A minibinder for chorismate mutase

Target, chorismate mutase from Clostridiaceae: MIAIRGATTIDTDTPVKIKEATVELMRELIAQNGLKPEKMISVLFTATKDICSAYPGKYLREELGITDVPILHFQEMDVQGALGLCIRVMIHYDASVPGTSVYLRKAKSLRPDLAGAAEDSQR

Starting binder, 76 residues: GYESYRDIFLANQERLAQVRSKEEAGRVLLRMARDIAAFARENGLPPVKARVEFSDGSVRDLDTAEIAAMDDDDLR

The site centered on a target strand, whose I71 and H73 formed backbone hydrogen bonds with E53 and R51 in the binder's first strand. Two binder helices covered the largely nonpolar surface alongside, including target L44, L72, F74 and M90. Salt bridges joined binder K22 to target D68, and binder E53 to target R61.

All structures and effects on binding were computed rather than measured. Each mutant was made from, and compared with, the best binder so far, called the template.

1. L29W with S55L made the binder stick far less tightly in the prediction. In the second helix, L29 had nestled against target S42 and P70 through L72, while loop residue S55 had touched target D68. The mutant could not be placed reliably. Tryptophan may have been too bulky, or leucine unsuited to an acidic neighbor.

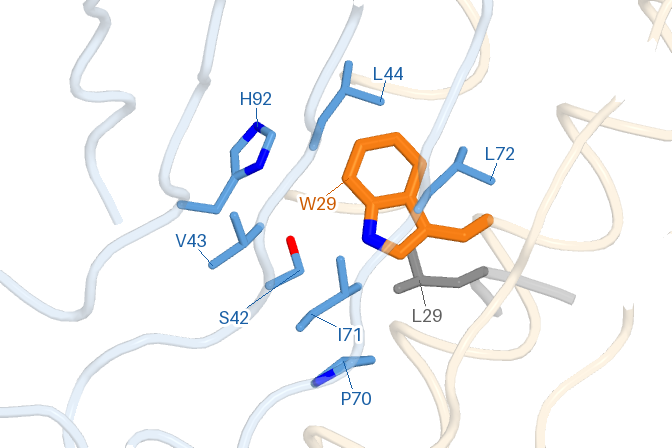
L29W is shown with target S42, P70, I71 and L72, with the old side chain gray, the new one orange and target residues blue. Throughout, dashed lines are the polar contacts of just the one model drawn; the text follows the consensus of the predictions, so the two can differ.

2. The computed effect of V52S was strongly unfavorable for binding. This first-strand valine had only grazed target I71 and L72, yet no dependable complex emerged without it. Its branched, nonpolar side chain may have supported the strand's shape.

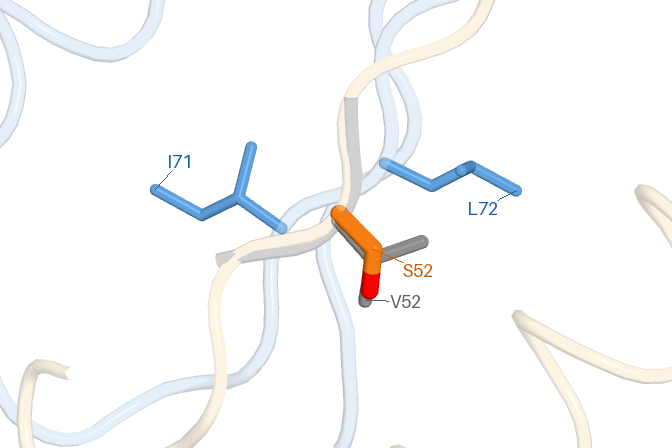
V52S is shown beside target I71 and L72.

3. Following L16F, the complex showed essentially unchanged predicted binding, and the template was kept. This first-helix residue traded target M1 for S42 and stayed against H92, while binder Q13 lost its hydrogen bond to that histidine. The ring seemed tolerated without offering a net benefit.

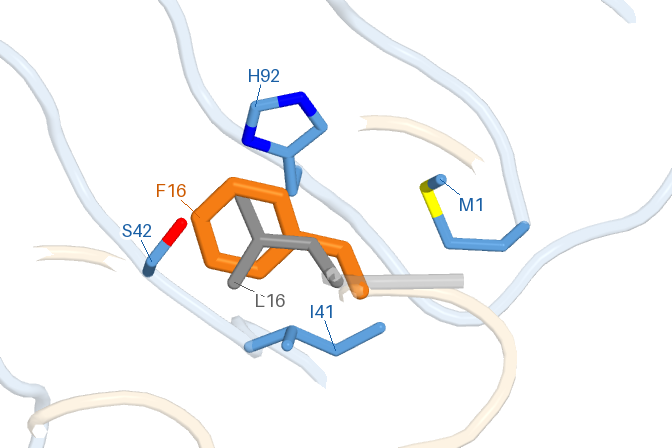
L16F is shown among target M1, I41, S42 and H92.

4. The R51W mutant was predicted to bind far more weakly than the template. Like arginine, tryptophan lay against target Y55 and H73 and kept the strand's backbone bond to H73. The contacts did not explain the loss.

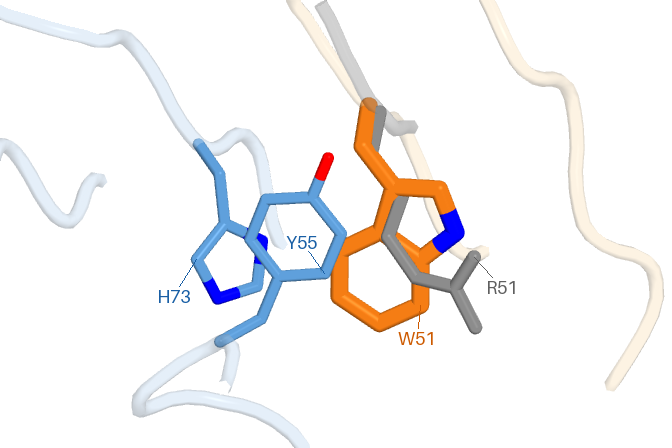
R51W is shown with target Y55 and H73.

5. Carrying M32F and M70F, the modelled complex appeared more stable, and this mutant became the template. In the second helix, F32 kept methionine's contact with target L72 and added F74. Loop residue 70, previously without a steady partner, now lay against target L44, T46, R88, V89 and M90, and its backbone hydrogen-bonded to target R5. Rigid aromatic rings plausibly covered this surface better than flexible methionines, although neither mutation was tested alone.

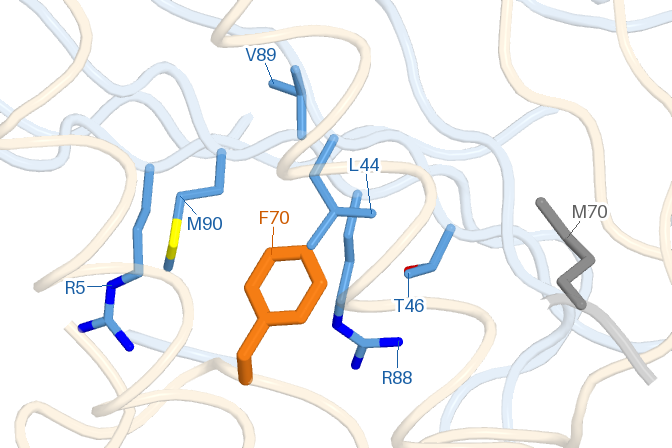
M70F is shown with target R5, L44, T46, R88 and M90, with the old binder laid onto the new pose.

6. The E66Y and R76D substitutions greatly reduced predicted affinity. Tyrosine at loop position 66 gave up a salt bridge to target K49 but still touched target Q75 through M77. At the binder's end, aspartate replaced a like-charge encounter with target R5 and R111 by a salt bridge to R5. That apparently better charge match was not enough to make the pair favorable.

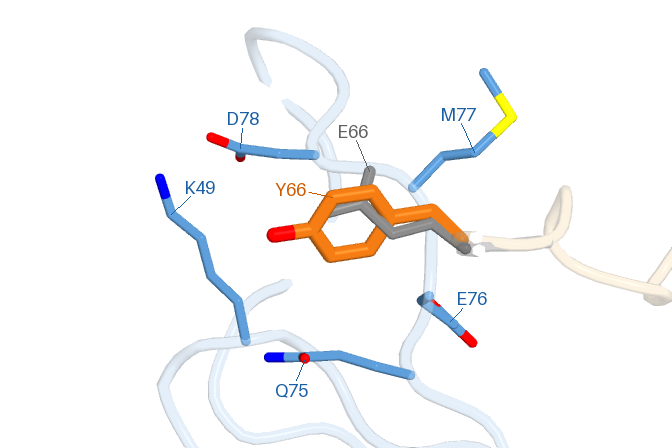
E66Y is shown near target K49, Q75, E76 and M77.

7. Put simply, R51V with A65L was predicted to loosen binding greatly. V51 retained the contact with target Y55 and the backbone bond to H73. In the loop, A65 had brushed target F74 and Q75, whereas leucine found no lasting partner, and neighboring binder T64 lost target F74. Either arginine's removal or a disturbed loop could have been responsible.

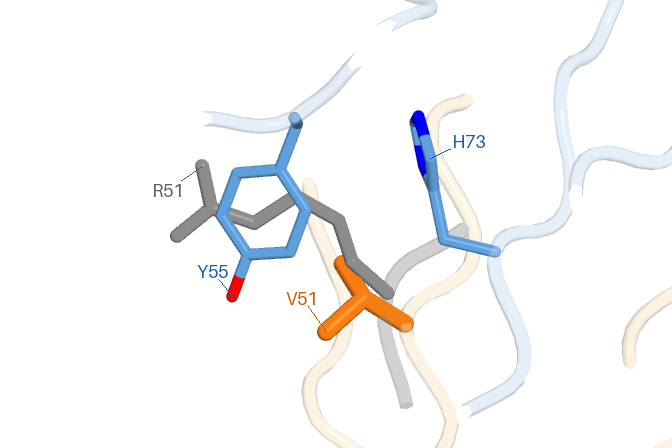
R51V is shown with target Y55 and H73.

8. For A50G with F70Y, the computed effect on binding was strongly unfavorable. Glycine removed the first-strand methyl group that had rested on target F74, and Y70 kept none of phenylalanine's steady contacts. A hydroxyl may have been costly to bury near target L44 and M90, and glycine may also have loosened the strand.

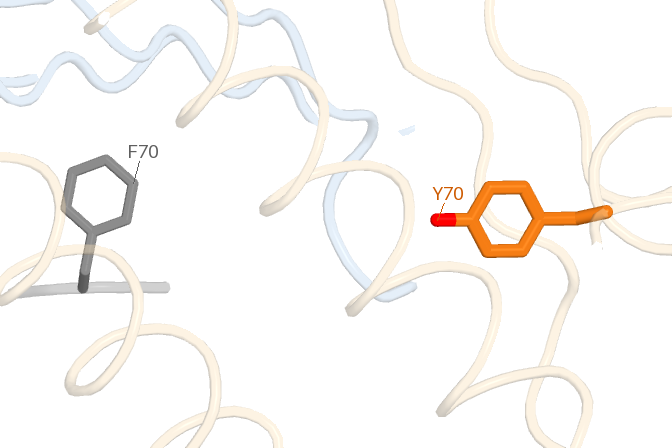
F70Y is shown with the old binder laid onto the new pose and no target residue close enough to draw.

9. Following A50V and R51H, the complex showed severely impaired predicted binding. Residue 50 shifted from target F74 to L72, while H51 kept the backbone pairing and touched target Y55 and H73. Binder Q13 lost its hydrogen bond to target H92. Every replacement of R51 had now accompanied a large loss, suggesting a role for arginine that its contacts did not reveal.

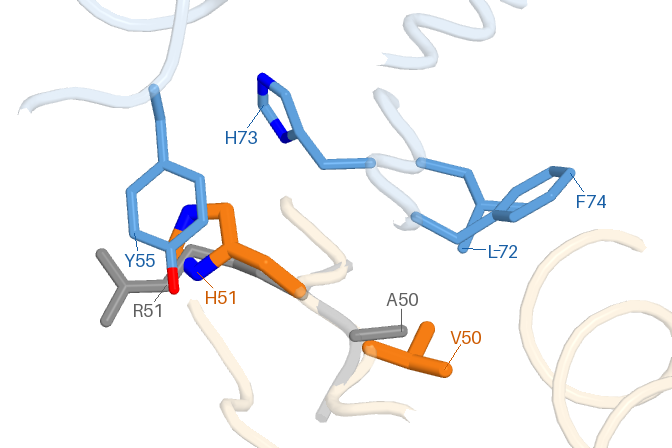
A50V and R51H are shown with target Y55, L72, H73 and F74.

10. The mutant bearing I67V and D71L had weaker predicted binding than the template. I67 had touched target T46 and F74 and formed backbone bonds with Q75 and M77, while binder D71 had made a salt bridge to target R88. Neither new loop residue held a steady contact, suggesting that this stretch had come away.

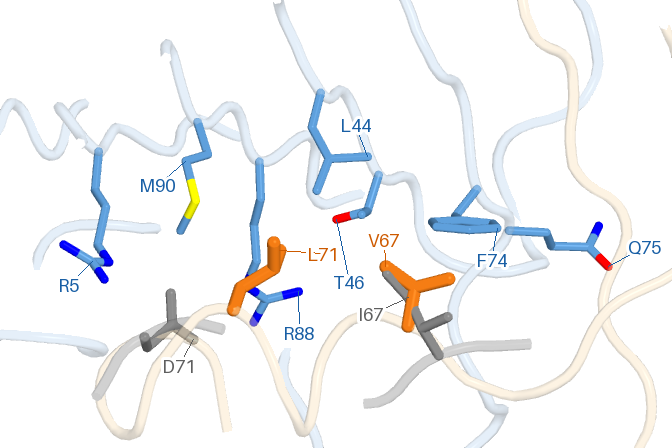
I67V and D71L are shown with target T46, F74, Q75 and R88.

11. Carrying Q13E, the modelled complex appeared less stable than the template. Glutamate kept the hydrogen bond to target H92 and added a salt bridge to R5. However, binder L16 lost target I41 and S42, and the backbone of binder F54 lost its bond to target R61. The new ion pair may not have repaid these losses and the cost of stripping water from a charge.

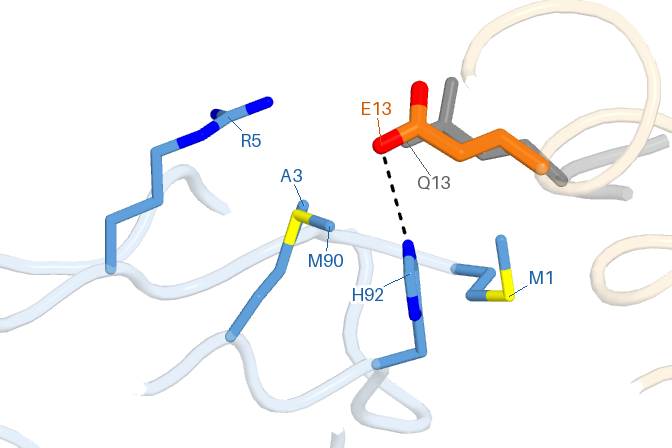
Q13E is shown near target R5, M90 and H92.

12. The F54L and A65V substitutions sharply reduced predicted affinity. First-strand residue 54 lost its backbone bond to target R61 and only skimmed V69 and P70, while binder V65 lost alanine's light contact with target F74 and Q75. Phenylalanine may have braced the strand, or position 65 may have lacked room for a larger residue.

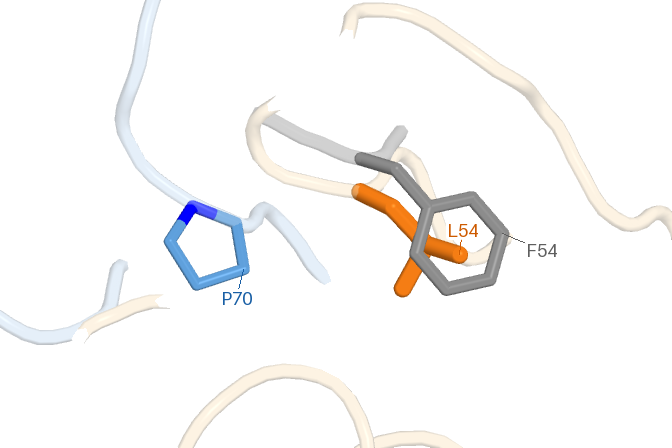
F54L is shown beside target P70.

13. E66A made the binder stick more tightly in the prediction and was carried into the template. Alanine gave up target E76 and the salt bridge to K49 but stayed against Q75 and M77. Binder Y5, F9 and V48 gained contacts with target M77, H92 and Q75, respectively. A small side chain perhaps let the surrounding surfaces settle together.

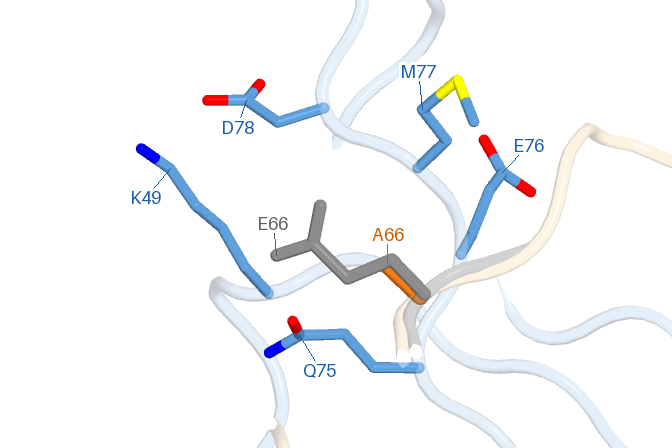
E66A is shown with target K49, Q75, E76 and M77.

14. The computed effect of V48L with A66M was strongly unfavorable for binding. In the first strand, V48 had rested on target Q75, whereas leucine scarcely reached Q75 and M77. M66 lost alanine's hold on the same two residues. Added bulk at either position may have prevented a close fit.

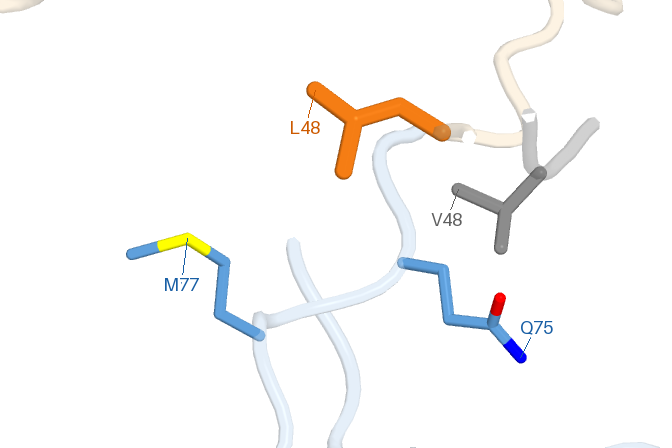
V48L is shown beside target Q75 and M77.

15. Following T64V and I67V, the complex showed improved predicted binding, and this mutant became the template. In the second strand, V64 still met target F74, now with a methyl in place of a hydroxyl, plausibly a better match for the ring. V67 lost target T46 but kept F74 and the backbone bonds to Q75 and M77. Its tolerance here pointed toward D71L as the problem in mutant 10, although the templates differed.

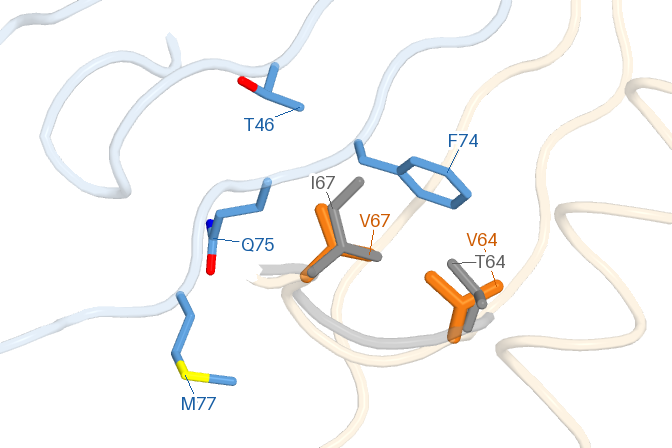
T64V and I67V are shown with target T46, F74, Q75 and M77.

16. The K22L and E53K substitutions greatly reduced predicted affinity. In the second helix, leucine touched target I41, D68 and P70 but could not reproduce lysine's salt bridge to D68 or hydrogen bond to the P37 backbone. K53 kept its backbone pairing with target I71 but placed a positive charge beside R61, glutamate's former partner. Both lost ion pairs may have contributed.

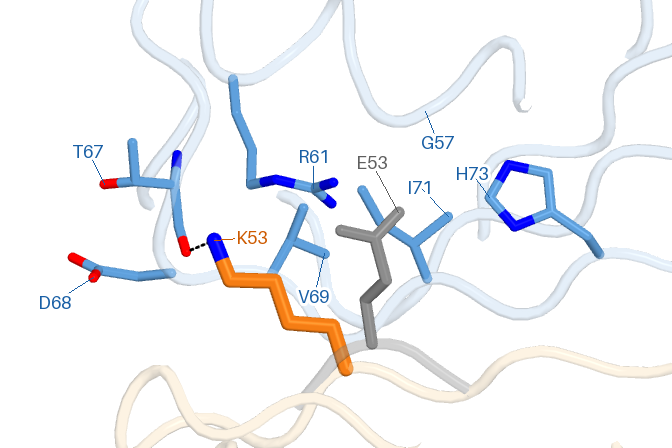
E53K is shown near target R61, I71 and H73.

17. With Q13A and K22R, the binder was predicted to stick about as before, and the template was kept. Alanine lost the hydrogen bond to target H92. Arginine preserved the bonds to target D68 and P37, added one to the M40 backbone, and reached V69 and P70. The mutations may have been individually neutral or may have offset each other.

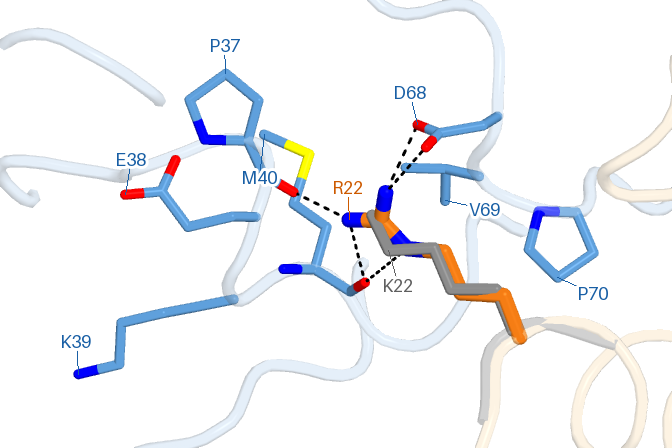
K22R is shown with target P37, M40, D68 and P70.

The best design was mutant 15, which carried M32F, T64V, E66A, I67V and M70F. Its interface was confidently modelled, and its predicted binding was far better than the starting binder's.

Final sequence: GYESYRDIFLANQERLAQVRSKEEAGRVLLRFARDIAAFARENGLPPVKARVEFSDGSVRDLDVAAVAAFDDDDLR

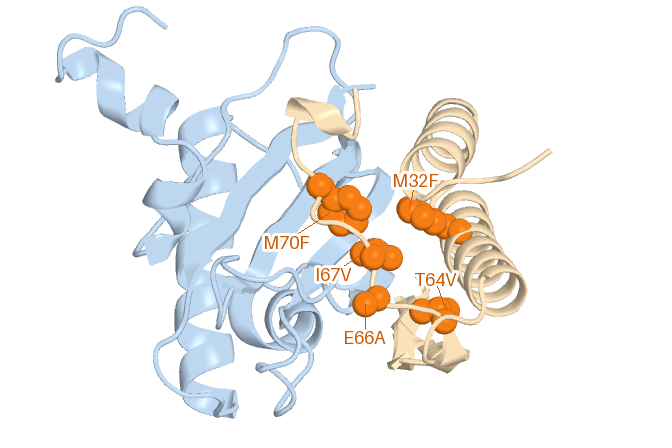
The final complex is shown with the target pale blue, the binder pale orange and side chains that differ from the start as orange spheres.

The predictions favored a binder that paired its backbone with target I71, H73, Q75 and M77 through positions 53, 51 and 67, and covered the adjoining surface with nonpolar side chains. These included L29 and F32 over target L72, valines 64 and 67 against target F74, and F70 against target L44, T46 and M90. Alanine was preferred at binder position 66. The favored charges were lysine or arginine at 22 facing target D68, glutamate at 53 facing target R61, and aspartate at 71 facing target R88. Binder R51 and V52 were best retained, although their contacts did not show why.

The predictions disfavored glutamate at binder position 13. Less certainly, because the mutations came in pairs, they also disfavored extra bulk at 29, 48, 65 or 66, replacement of A50 or F54, leucine at 55, tyrosine at 70, and a positive charge facing target R61.